Designing a minibinder against an actinomycete protein-tyrosine-phosphatase

The target is a protein-tyrosine-phosphatase from Actinomycetes: MAVVGELHVSFVCTGNICRSPMAEKIFAMHLSRAGLADRVRVSSAGTGAWHVGDDADTRTTATLRKYGYTTGHIAAALGADHRDADLLIALDTSHERELARLGVPSDRRRLLRSFHPAADGPDVPDPYYGDTADFELVRDQIEAAMPGLLDWVRDALGLPAQPPDPLLDRRI

The starting minibinder is: QFISESKIERKKKIEKKIDEAEDWFIEQQMELQEEWDKLKSTGKLDEEVREEFKKKAHEIQKKYYKEKKELKKELKQ

Modelled complex:
Amino acid sequence: MAVVGELHVSFVCTGNICRSPMAEKIFAMHLSRAGLADRVRVSSAGTGAWHVGDDADTRTTATLRKYGYTTGHIAAALGADHRDADLLIALDTSHERELARLGVPSDRRRLLRSFHPAADGPDVPDPYYGDTADFELVRDQIEAAMPGLLDWVRDALGLPAQPPDPLLDRRI
Amino acid sequence: QFISESKIERKKKIEKKIDEAEDWFIEQQMELQEEWDKLKSTGKLDEEVREEFKKKAHEIQKKYYKEKKELKKELKQ
């Protein structure tokens, strides 16, 4: 099986059952809509190993299904393949600090919300002990970061920038 | 001016507490992962033990998330 894409982007949270699988599936859809799916490989992983082999949290799957994203995720621990990604995207500051402790260079790690200039804070909060509204917020915050992340991808691939997306102006 | 400086000092104290909560969380996750690795290497990581780890990990996350959320709310006031 040939390796797909010229770039590898990996999303990281703690358990790889809620936030980072949602980000992975949302970004995959945005890549497809932008005609970039063949150029960018997307993955996600957890800083902890205790969920490895589990499906995504059923609420993550429900949110993905509600908005028409693909589903079907199996939790993985952060390994060498993920650490070698061209860009690792941390869902909150604790994940970014863990990537730094694991030796990922600063130029290959970013907070997800750093791609949303109008964001009201650095983190996508953990929805695990929340309700449907918390999972909806996670989805909204990931979506708001997608235009900026797509701009990063285009720049890394040497492609022209797109016009500003109105979603970049939303504060959430 | 005095009020502005006092507000800055209050925000710095809250930011320090957020950093300390994050340090605590990272330390707890590292300790839990170390214990997990030891049990895995000795073949003692059965499904019941695995569920206890998930429970412990989620309680650590719950405590961290709750404290961070409360501190961030204070920061905006």

Every structure and effect on binding described here is computed, not measured in an experiment.

Variant 1. We begin with p.Asp19Glu in the binder's first helix, and predicted affinity is essentially unchanged. Either acid only grazes the target's Arg97, so the extra methylene appears to add little. We keep the starting design.

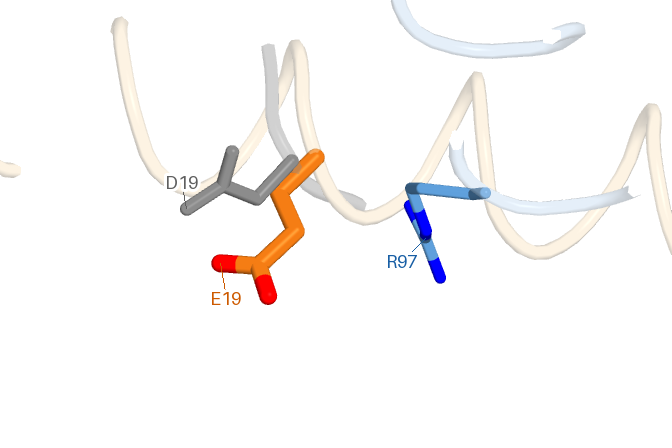
Replacement p.Asp19Glu beside Arg97, with the old side chain gray, the new one orange and target residues blue. Throughout, dashed lines are the polar contacts of just the one model drawn; some don't hold up in repeat predictions, and the text doesn't count them.

Variant 2. With p.Tyr65Arg, in the second helix, predicted affinity is much lower. Tyrosine rests against the target's Asp126, whereas arginine hydrogen-bonds to that residue's backbone and forms no salt bridge. An unpaired charge may be costly here, though the contacts hardly explain so large a drop. Tyr65 stays.

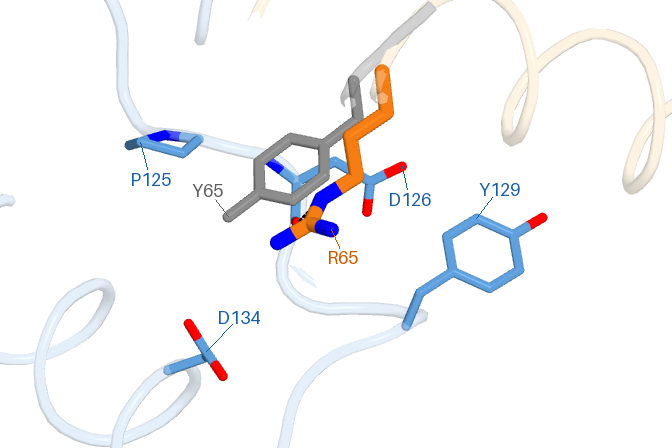
Replacement p.Tyr65Arg with target residues Pro125, Asp126, Tyr129 and Asp134.

Variant 3. Combining p.Glu22Asp and p.Trp36Phe in the first helix gives higher predicted affinity. The shorter Asp22 still hydrogen-bonds to the target's Thr93, but gives up a salt bridge to Arg97 and a bond to the Ser94 backbone. The binder's Asp19 now pairs with Arg97 instead. Phe36 covers the target's Ala49 and Trp50 as tryptophan did, so a smaller ring seems sufficient. We cannot separate the two effects, and both replacements go forward.

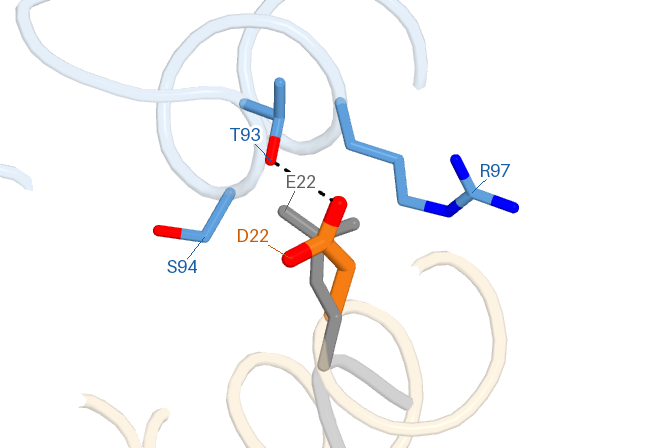
Replacement p.Glu22Asp with target residues Thr93, Ser94 and Arg97.

Variant 4. Next come p.Gln29Met and p.Lys72Tyr, and predicted affinity is higher. Met29, in the first helix, keeps contact with the target's Trp50 and also reaches Thr14. In the second helix, Lys72 pairs with the target's Asp120 but lies near positively charged Arg113; tyrosine instead leans on Pro122. Added nonpolar contact and relief of repulsion could each contribute. This becomes the best design so far.

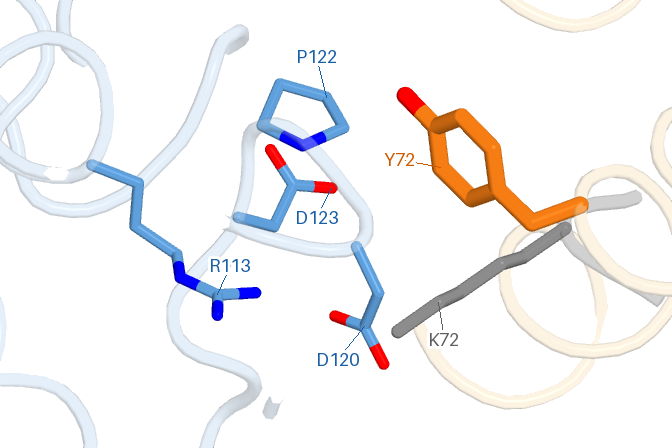
Replacement p.Lys72Tyr with target residues Arg113, Asp120, Pro122 and Asp123.

Variant 5. Making p.Ile26Asn and p.Tyr65Gln together leaves predicted affinity about level. Asn26 loses isoleucine's contact with the target's Arg97 but hydrogen-bonds to the Ser94 backbone. Gln65 keeps tyrosine's bond to the target's Asp92, drops the one to Arg19 and touches Pro125. Gains and losses may cancel, and neither replacement is kept.

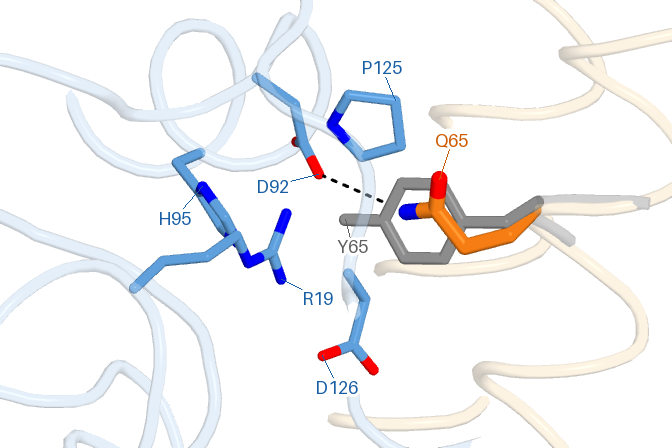
Replacement p.Tyr65Gln with target residues Arg19, Asp92, His95, Pro125 and Asp126.

Variant 6. For p.Gln61Glu, in the second helix, predicted affinity barely moves. Glutamine touches the target's Thr14 and hydrogen-bonds to Asp126. Glutamate forms a salt bridge with Arg19, but also brings negative charge close to Asp126, which plausibly offsets the attraction. Gln61 remains.

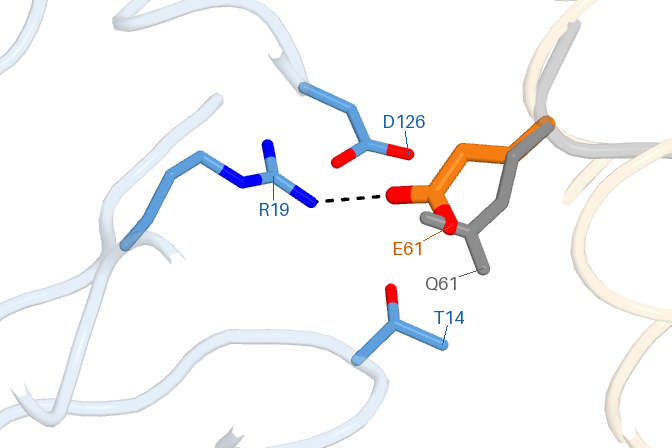
Replacement p.Gln61Glu with target residues Thr14, Arg19 and Asp126.

Variant 7. One position along, p.Lys62Tyr yields higher predicted affinity. Lysine already lies against the target's Tyr129; tyrosine keeps that contact and adds a hydrogen bond involving the backbone. A ring probably makes a better partner for this aromatic loop residue than a flexible, charged chain, although neighboring contacts shift too. We carry Tyr62 forward.

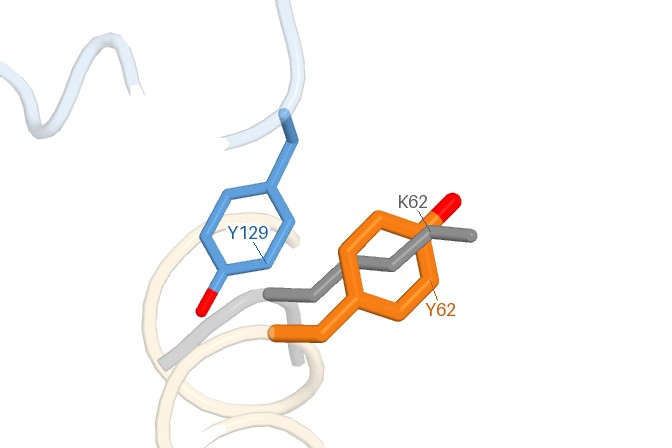
Replacement p.Lys62Tyr with the target's Tyr129.

Variant 8. After p.Glu70Gln, predicted affinity is much the same. Neither side chain at this second-helix position makes lasting contact with the target, which likely explains why removing the charge matters little. We retain Glu70.

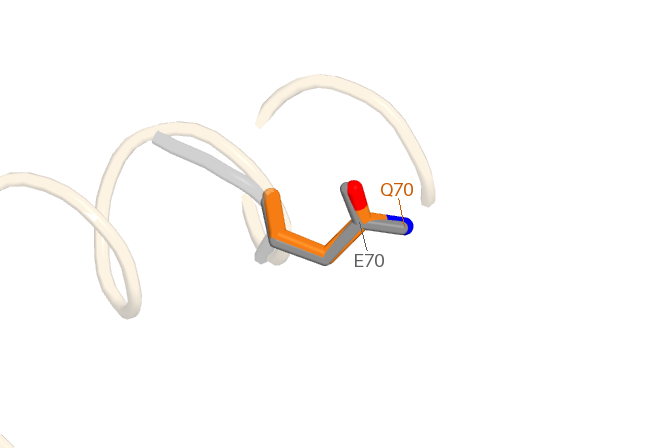
Replacement p.Glu70Gln, with no target residue near enough to draw.

Variant 9. The pair p.His58Met and p.Tyr72Val, both in the second helix, results in lower predicted affinity. Met58 still meets the target's Tyr128 but cannot reproduce histidine's hydrogen bond to His51. Tyr72 contacts the target's Pro122 and hydrogen-bonds to Asp123, while the short valine only brushes Asp123. Either loss could be responsible, and both replacements are dropped.

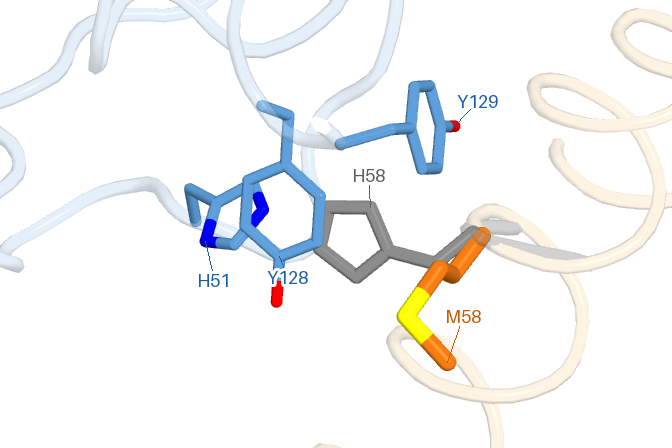
Replacement p.His58Met with target residues His51, Tyr128 and Tyr129.

Variant 10. Back in the first helix, p.Asp23Glu makes no appreciable difference to predicted affinity. Both acids form a salt bridge with the target's Arg97, suggesting that either length will serve. Asp23 stays.

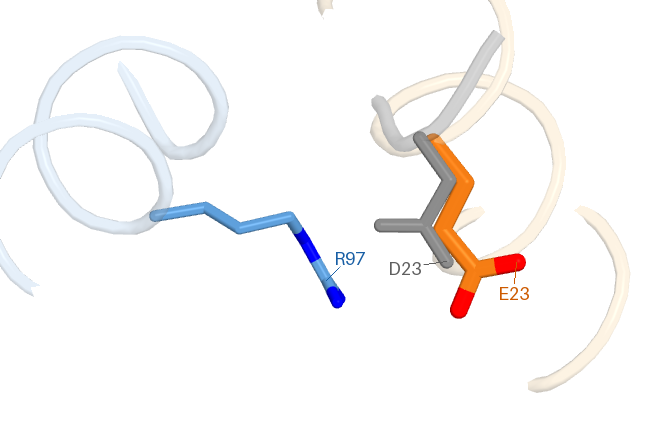
Replacement p.Asp23Glu with the target's Arg97.

Variant 11. Now we take p.Phe25Lys, p.Gln61Glu and p.Tyr65Arg together. Predicted affinity is higher. In the first helix, Phe25 simply rests on the target's Ser94, whereas lysine hydrogen-bonds to Thr14, Ser94 and His95 and forms a salt bridge with Asp92, despite nearby Arg19. Glu61 trades glutamine's packing on the target's Thr14 for a hydrogen bond and pairs with Arg19, though it sits near Asp92 and Asp126. Arg65 leaves tyrosine's contact with the target's Tyr129, lies along Pro125, bonds to the Asp126 backbone and now finds a charged partner, Asp134.

Recall that, alone in earlier designs, Glu61 is neutral and Arg65 strongly unfavorable. Perhaps the new positive charges balance the acids around Glu61, making the three work as a network. Lys25 is never tried alone, so we cannot credit it separately. All three enter the best design so far.

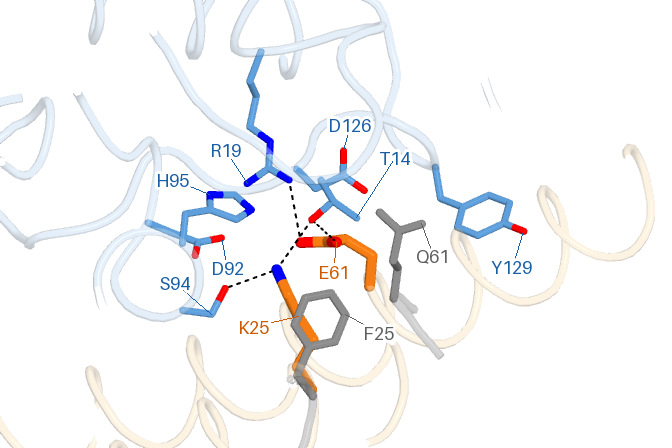
Replacements p.Gln61Glu and p.Phe25Lys with target residues Thr14, Arg19, Asp92, Ser94, His95, Asp126 and Tyr129.

Variant 12. With p.Thr42Ser, p.Phe53Ile and p.Tyr64Val, predicted affinity holds roughly steady. Position 42, in the first helix, has no stable target contact either way. In the second helix, Ile53 meets the target's Trp50 more fully than phenylalanine, while Val64 loses tyrosine's contacts with Asp92 and Ser94. Either these contacts matter little or they compensate. None of the three is kept.

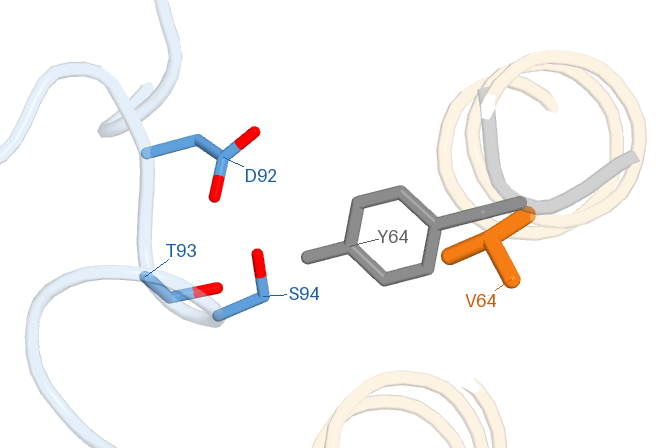
Replacement p.Tyr64Val with target residues Asp92, Thr93 and Ser94.

Variant 13. Pairing p.Asp23Glu with p.Phe53Tyr gives comparable predicted affinity. Glu23 preserves the salt bridges that aspartate now makes with the target's Arg97 and Arg101. Tyr53 loses only a glancing contact with the target's Trp50, so little changes at the interface. We keep neither.

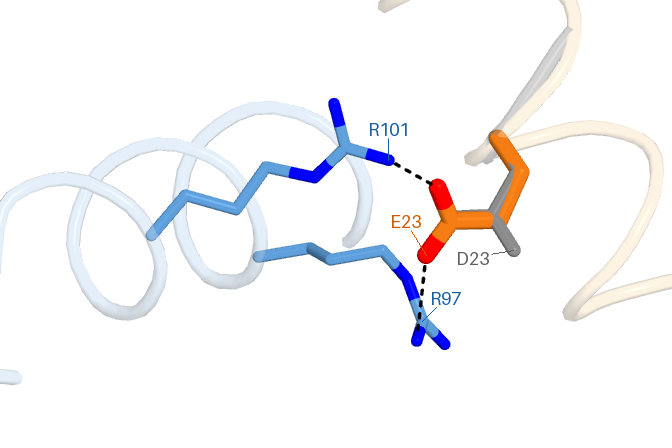
Replacement p.Asp23Glu with target residues Arg97 and Arg101.

Variant 14. Here the first helix receives p.Asp22Glu, p.Leu32Met and p.Phe36Arg, and predicted affinity is far lower. Glu22 keeps aspartate's contacts and adds a bond to the target's Ser94 backbone, while Met32 sits on Trp50 as leucine does. Arg36, however, abandons the target's Ala49 and scarcely reaches Trp50. Losing that aromatic cover is a plausible cause, but the binder's Lys25 also loses its salt bridge to the target's Asp92. All three are set aside.

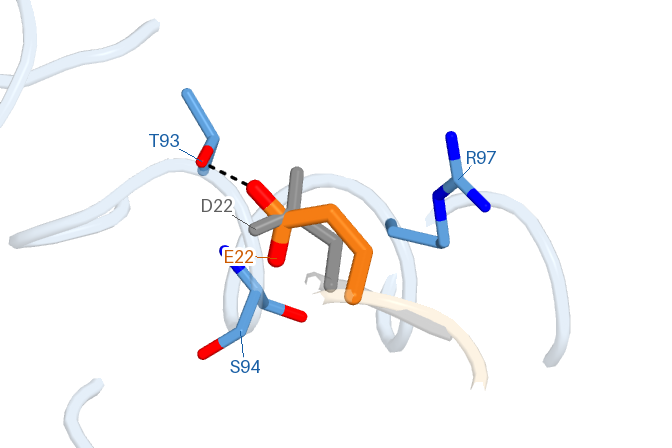
Replacement p.Asp22Glu with target residues Thr93, Ser94 and Arg97.

Variant 15. For p.Lys54Asn, p.Glu61His and p.Tyr64Asn, all in the second helix, predicted affinity is markedly lower. Asn54 hydrogen-bonds to the target's His51 and Tyr128, but forfeits lysine's salt bridge to Asp54 and its contact with Trp50. His61 loses glutamate's links to the target's Arg19 and Thr14, and the binder's Lys25 loses hydrogen bonds as well. Asn64 leaves the interface. Since variant 12 tolerates losing the Tyr64 contacts, the broken charge pairs are the likelier explanation. These replacements are not kept.

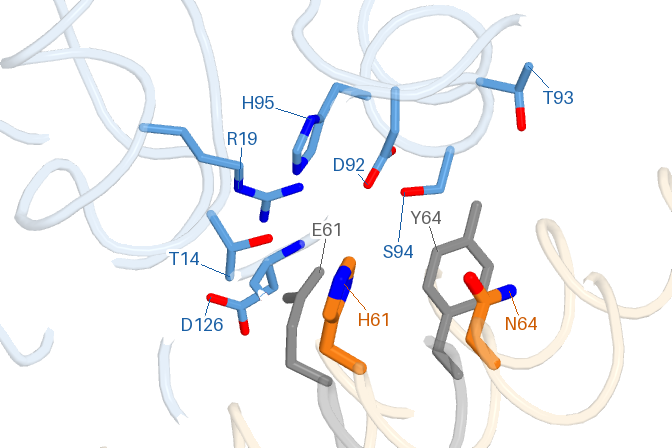
Replacements p.Glu61His and p.Tyr64Asn with target residues Thr14, Arg19, Asp92, Thr93, Ser94, His95 and Asp126.

The best design overall is variant 11, which includes the replacements from variants 3, 4 and 7 and has much higher predicted affinity than the start.

Its sequence is: QFISESKIERKKKIEKKIDEADDWKIEQMMELQEEFDKLKSTGKLDEEVREEFKKKAHEIEYKYRKEKKELYKELKQ

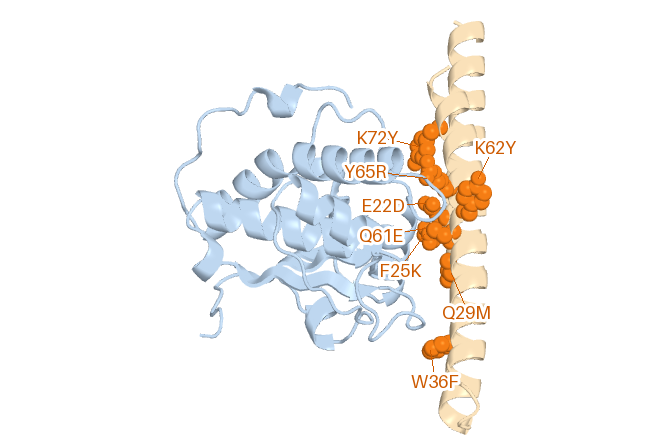
The final complex, with the target pale blue, the binder pale orange and side chains that differ from the start as orange spheres.

So what does this target want? The predictions favor nonpolar cover for its Trp50, supplied by the binder's Met29, Leu32 and an aromatic residue at 36, with Lys54 alongside reaching the target's Asp54. They also favor rings against its loops: binder Tyr62 on Tyr129, Tyr72 on Pro122, and His58 between His51 and Tyr128.

Elsewhere, the models favor matched charges. Binder acids at 19, 22 and 23 face the target helix bearing Thr93, Arg97 and Arg101, and either length serves at 19 and 23. The binder's Lys25, Glu61 and Arg65 are favored as a set, pairing with the target's Asp92, Arg19 and Asp134, respectively.

The predictions argue against installing Arg65 without that supporting set. More tentatively, because these replacements come in groups, they discourage a charge at 36, a small side chain at 72, and giving up the hydrogen bond at 58 or the salt bridges at 54 and 61.